# Editing a minibinder against a hydrogenase maturation protease

Target, a hydrogenase maturation protease from Ignicoccus (possibly a single domain): MKVLAFIASSLHEQSYALLNLFEVELKDKLEEMGVKVVDASADAPTVVDLIKEANPEEIVLVGVSLSRKEPGVYVYKPKPKEVRDYYELATLARATLTGYLDISALIDGIQVFAPELLEKMIVVECVPPCKDLKEKVLEVLKAS

Starting binder, 63 residues: MRELEEIMERLERIGADDAMNLLKYARILYEHLQEGGDPNDPEVQMVLEFLRRYAGHIFNKYN

Computed backbone of the complex, before any changes:
Amino acid sequence: MKVLAFIASSLHEQSYALLNLFEVELKDKLEEMGVKVVDASADAPTVVDLIKEANPEEIVLVGVSLSRKEPGVYVYKPKPKEVRDYYELATLARATLTGYLDISALIDGIQVFAPELLEKMIVVECVPPCKDLKEKVLEVLKAS
Amino acid sequence: MRELEEIMERLERIGADDAMNLLKYARILYEHLQEGGDPNDPEVQMVLEFLRRYAGHIFNKYN
């Protein structure tokens, strides 16, 4: 089984639009493909629980970000971050407790609570405008 | 004596990687406080809350 997890935030119009994209527009197509859709707009422990309930073989995490310089859709496997001192620990703690607002923070939190899920994960991150996001997500889901 | 037996049983049930990682985070915070960090600092309290949730998760995972 495959899981598509998306982060929708009211703080950014294109991020919030992911709700309609995945739960309305693509709902029937994703069901036909056997993909379970998870709303990952929650803290990392909650998201981990939702994803584990599906017992997925592959996870596609989708979100809108402003963290990169160039606009575009980026596809990558997430890398665990090292924590070596208090500053890095505090940064991880903050990211984990606020993960529902930012895809990078959610990934950091998932690495803490369920690092085994990162091994099954492909991230589709969009820096606006997100013209190609729908098609790229479908390509990633089919290529597994 | 019963408390010690319970503690030992819980420690033996935790996977080695999880136990090491929990200890690593706890030691980092402990050393920060030993070096003069303020336990009442809102940031320190946030890190403590994170550790409580993480430890709870680890112990529930192995119960």
């Amino acid at each position: 089984m495959k899981v598509l997890a998306f982060i929708a935030s009211s703080l950014h119009e294109q991020s919030y639009a992911l709700l309609n994209l995945f739960e309305v527009e693509l709902k029937d197509k994703l069901e036909e493909m056997g993909v379970k859709v998870v709303d990952a707009s929650a803290d990392a422990p909650t998201v981990v629980d939702l994803i584990k309930e599906a017992n997925p073989e592959e996870i596609v995490l989708v979100g809108v970000s402003l963290s990169r310089k160039e606009p575009g859709v980026y596809v990558y496997k997430p890398k665990p971050k090292e924590v070596r001192d208090y500053y890095e620990l505090a940064t991880l703690a903050r990211a984990t407790l606020t993960g529902y607002l930012d895809i990078s923070a959610l990934i950091d939190g998932i690495q803490v609570f369920a690092p085994e899920l990162l091994e099954k994960m492909i991230v589709v991150e969009c820096v606006p405008p997100c013209k190609d996001l729908k098609e790229k997500v479908l390509e990633v889901l089919k290529a597994s | 004596m019963r408390e010690l037996e319970e503690i030992m049983e819980r420690l033996e049930r935790i996977g080695a990687d999880d136990a090491m990682n929990l200890l690593k985070y706890a030691r980092i915070l402990y050393e920060h406080l030993q070096e003069g960090g303020d336990p009442n600092d809102p940031e320190v309290q946030m890190v403590l809350e994170f550790l409580r949730r993480y430890a709870g998760h680890i112990f529930n995972k192995y119960n």

The site was largely helical. On the target, a hydrophobic stretch from V83 to L97 included Y86 and the charged R94, with V112 and F113 nearby. The binder met it with helix 2 (K24 to H32) and helix 3 (E43 to H57).

All structures and binding outcomes here were computed, and none was tested experimentally. Each round edited the template, meaning the best binder so far.

## Round 1

L29G, E43D and F50E together were predicted to weaken binding severely. No reliable pose emerged, so only the old contacts offered clues. Binder L29 and E43 had touched target Y86, with E43 also forming a salt bridge to target R94. Binder F50 had covered a hydrophobic patch around target A93, probably a costly place to bury a charge. The template stayed.

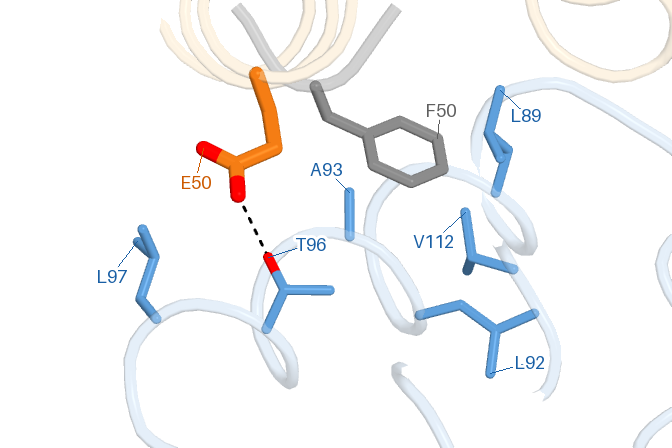
F50E near target L89, A93 and V112, with the old side chain gray, the new one orange and target residues blue. Each close-up shows one of several predicted models, with close polar atoms joined by dashes; the text goes by what most predictions agree on, which may be fewer bonds.

## Round 2

With K24M, I28W and E43K, the design scored far below the template. On helix 2, M24 lost the lysine's hydrogen bond to the target's V83 backbone, while W28 extended to target V83 and R84. Binder K43 only grazed target Y86 and replaced the acidic partner of target R94 with a like charge, a plausible contributor to the drop.

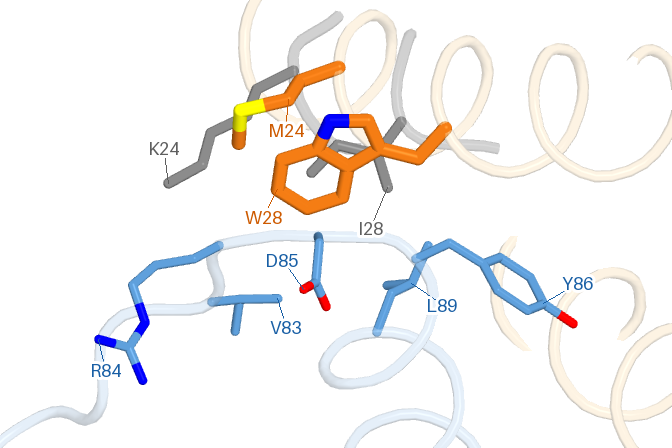
I28W and K24M beside target residues V83 to Y86 and L89.

## Round 3

Y54R was predicted to boost binding. This helix 3 position switched from target V112 to F113, and binder D18 and N21 also reached F113, the latter through a backbone hydrogen bond. Binder H57 lost its own bond to that backbone. The gain may have reflected this rearrangement more than arginine itself. The design became the template.

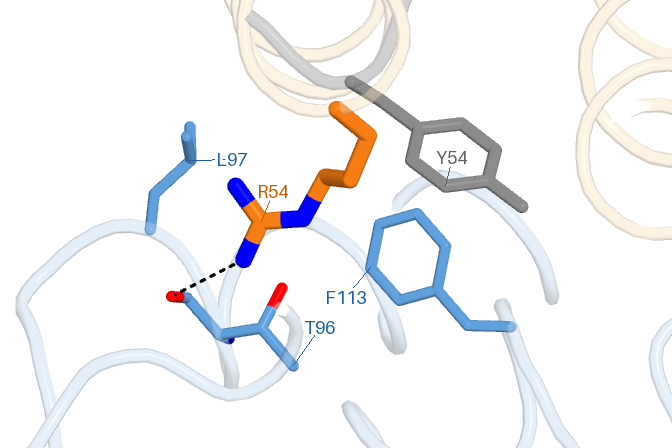
Y54R near target F113, with the old binder overlaid on the new pose.

## Round 4

The pair R54W and K61E was predicted to diminish binding. Tryptophan reached a broader surface, including target P45, G109 and V112. However, binder K61 had formed a salt bridge with target D49, and E61 put a negative charge there instead. Binder H57 also lost its hydrogen bond to D49. Repulsion may have outweighed the added packing, though neither edit was tried alone.

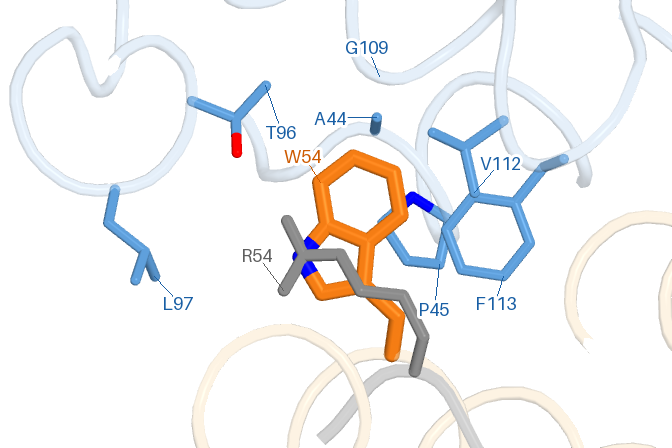
R54W among target A44, P45, G109, V112 and F113.

## Round 5

V47L scored below the template. The larger helix 3 side chain kept target Y86, L89 and A90 and added A93, but binder D18 and N21 lost their hold around target F113 and P115. Extra bulk here probably shifted the binder at the expense of distant contacts.

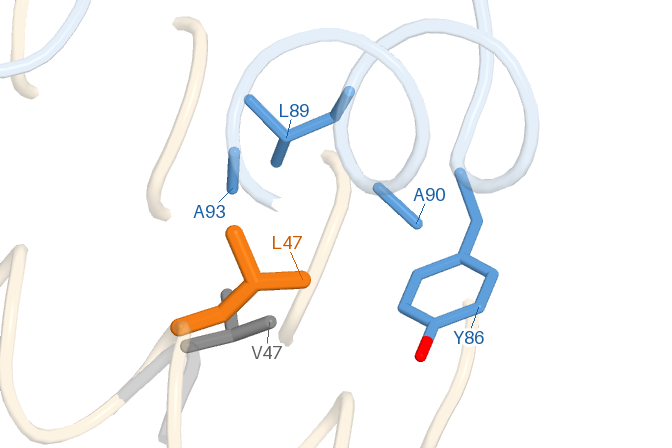
V47L near target Y86, L89, A90 and A93, with the old binder overlaid on the new pose.

## Round 6

A design carrying Y25L and E43F was predicted to bind much more weakly. On helix 2, L25 retained target V83, L89 and V112 but fell short of L92. Binder F43 scarcely met target Y86 and R94, and its nonpolar ring could replace neither the glutamate's hydrogen bond nor its salt bridge.

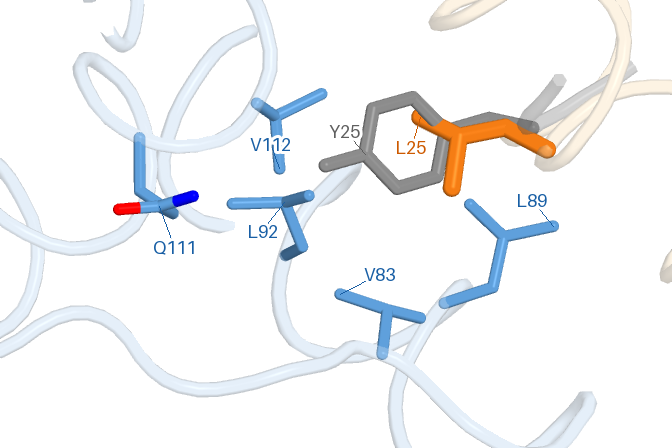
Y25L facing target V83, L89, L92 and V112.

## Round 7

Y25L, now paired with M46Q, was predicted to weaken binding. Binder L25 again missed target L92. On helix 3, M46 had lain across target A90, A93, R94 and L97, whereas polar Q46 kept only R94. The milder drop than in round 6 suggested that E43F cost more than M46Q.

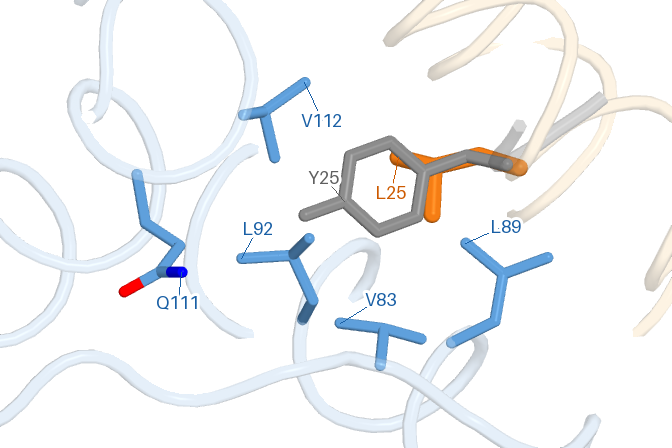
Y25L with target V83, L89, L92, Q111 and V112.

## Round 8

Combining N21Q, L22A and E43M was predicted to diminish binding sharply. Binder Q21 lost the hydrogen bond to the target's F113 backbone, and A22 gave up a marginal touch on target V112. Binder M43 still rested against target Y86 and A90 but lacked glutamate's polar links. Polar anchors thus disappeared at both ends of the interface, a likely reason for the decline.

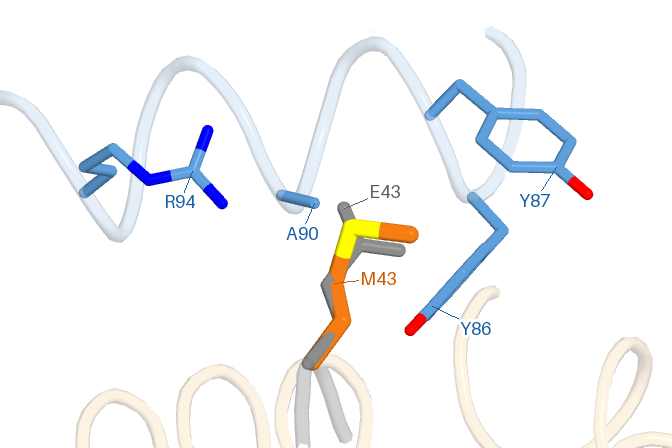
E43M beside target Y86, A90 and R94.

## Round 9

With M20Q, E31R and R54F, the binder was predicted to bind more tightly. Positions 20 and 31 on helix 2 had no lasting target contact before or after. Binder F54 kept target F113 and added G109 and V112. A ring fitting this nonpolar surface was the likeliest explanation, although it was not isolated. All three edits entered the template.

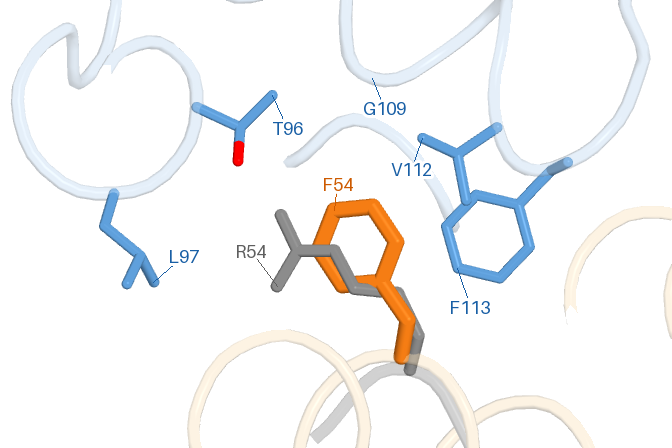
R54F against target G109, V112 and F113.

## Round 10

R53H left predicted binding essentially unchanged. The helix 3 arginine had brushed target L97, and histidine brushed target D43 instead. The position seemed peripheral in this pose, and R53 was retained.

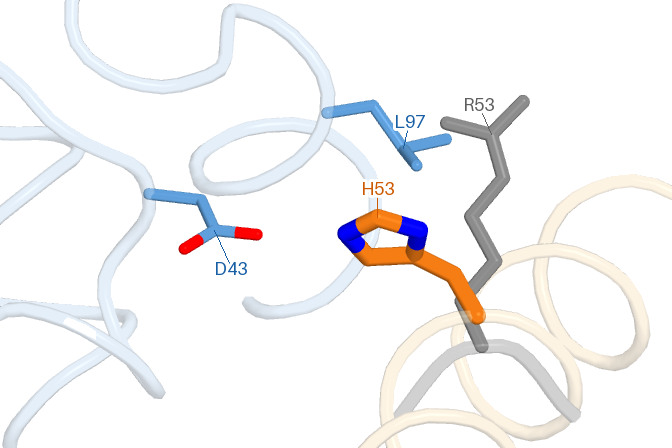
R53H near target D43 and L97.

## Round 11

L29Y scored about level with the template. Both side chains leaned on target Y86 from helix 2, and small contact gains and losses elsewhere apparently balanced out. L29 stayed.

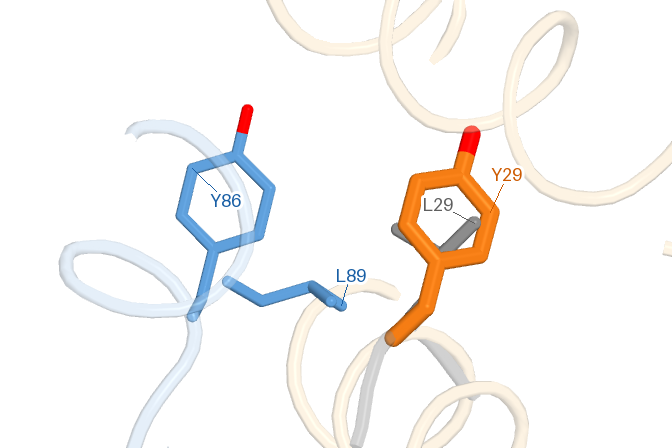
L29Y beside target Y86 and L89.

## Round 12

Together, N21D and F50H were predicted to weaken binding greatly. Binder D21 lost the hydrogen bond to the target's F113 backbone, perhaps because aspartate lacks asparagine's side-chain donor. Binder H50 gained a hydrogen bond to target T96 and touched F113, but left A93 and V112. Binder D18 also ended up near the like-charged target E116. The new bond was apparently poor compensation.

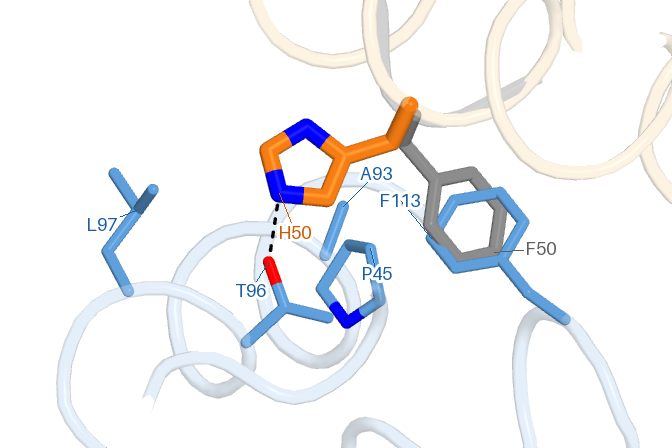
F50H near target A93, T96, L97 and F113, with the old binder overlaid on the new pose.

## Round 13

The combination of I28V, V47P and F50L scored far below the template. Smaller side chains covered less: binder V28 lost target V83 and Y86, and binder L50 lost target V112. P47 kept valine's contacts and added target A93, but proline may have strained helix 3. Nearby, binder E43 traded its side-chain hydrogen bond to target Y86 for a backbone one.

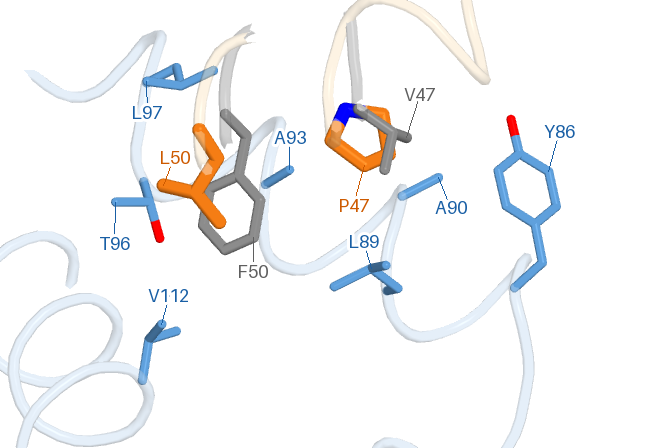
F50L and V47P along target L89, A90, A93, T96, L97 and V112.

## Round 14

D18E with L51F was predicted to strengthen binding. The longer binder E18 kept target F113 and formed a salt bridge with target K52, despite lying near acidic D49. On helix 3, F51 reached target L89, where leucine had made no stable contact. Either addition could have accounted for the gain, and both were carried forward.

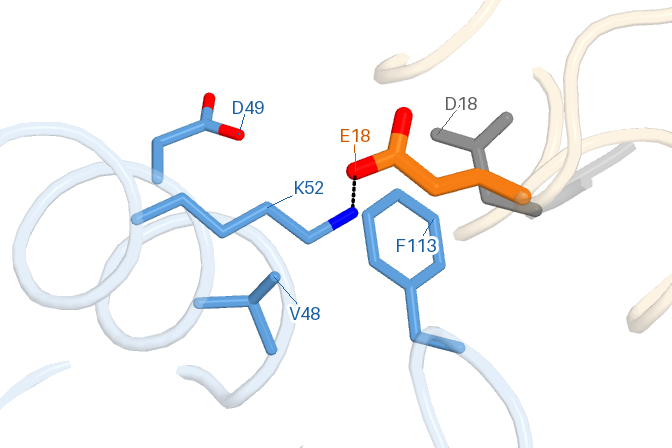
D18E near target D49, K52 and F113.

## Round 15

V47I plus F54I was predicted to diminish binding. Binder I47 added contact with target Y86, but binder V44 lost its backbone hydrogen bond to that residue. Binder I54 held only target F113, giving up P45, G109 and V112. Both the lost ring and, as in round 5, added bulk at 47 may have mattered.

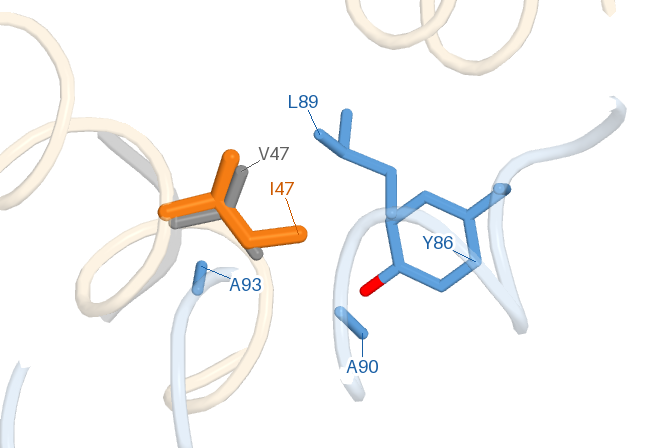
V47I facing target Y86, L89, A90 and A93.

## Round 16

R31Q made no appreciable difference to predicted binding. Neither side chain engaged the target steadily, which suggested that E31R had contributed little in round 9. The template kept R31.

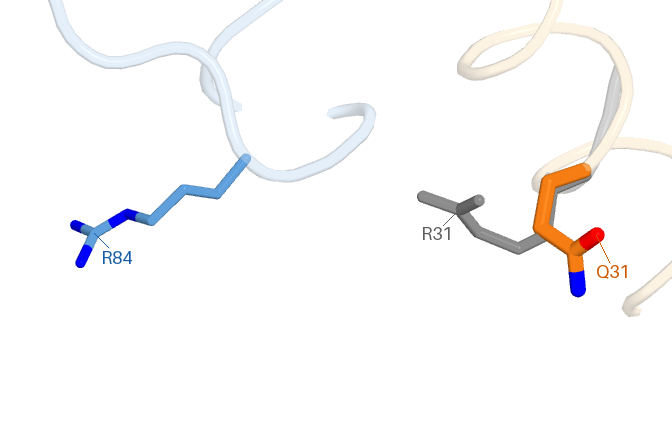
R31Q near target R84.

## The final design

The best design came from round 14 and carried D18E, M20Q, E31R, L51F and Y54F relative to the start. It was predicted to bind far more tightly than the starting binder, with a confidently modelled interface.

Final sequence: MRELEEIMERLERIGADEAQNLLKYARILYRHLQEGGDPNDPEVQMVLEFFRRFAGHIFNKYN

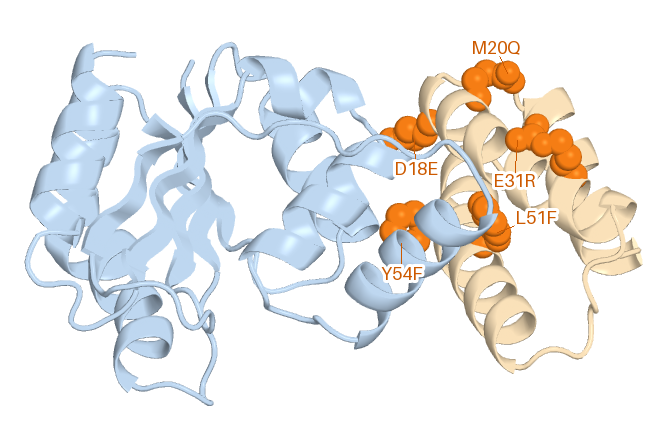
The final complex, with the target pale blue, the binder pale orange and side chains that differ from the start as orange spheres.

## What this target wants

The predictions favored a hydrophobic center. Binder Y25, I28, M46, V47, F50 and F51 covered the target surface from V83 to L97, while binder F54 lay against target P45, G109, V112 and F113. The best design used rings at 25, 50, 51 and 54, but compact valine at 47, where even leucine alone lowered predicted binding.

Around that center, the predictions favored matched polar partners: binder E43 with target Y86 and R94, binder N21 with the target's F113 backbone, binder H57 and K61 with target D49, and binder E18 with target K52. Binder positions 29, 31 and 53 tolerated the single edits tried.

Changes to avoid were replacing binder E43, N21 or F50, making position 46 polar, shrinking 25, enlarging 47 and placing an acid at 61. Every design that replaced E43, N21 or F50 scored far below its template, but most of these warnings came from combined edits, so the cost of each remains an inference.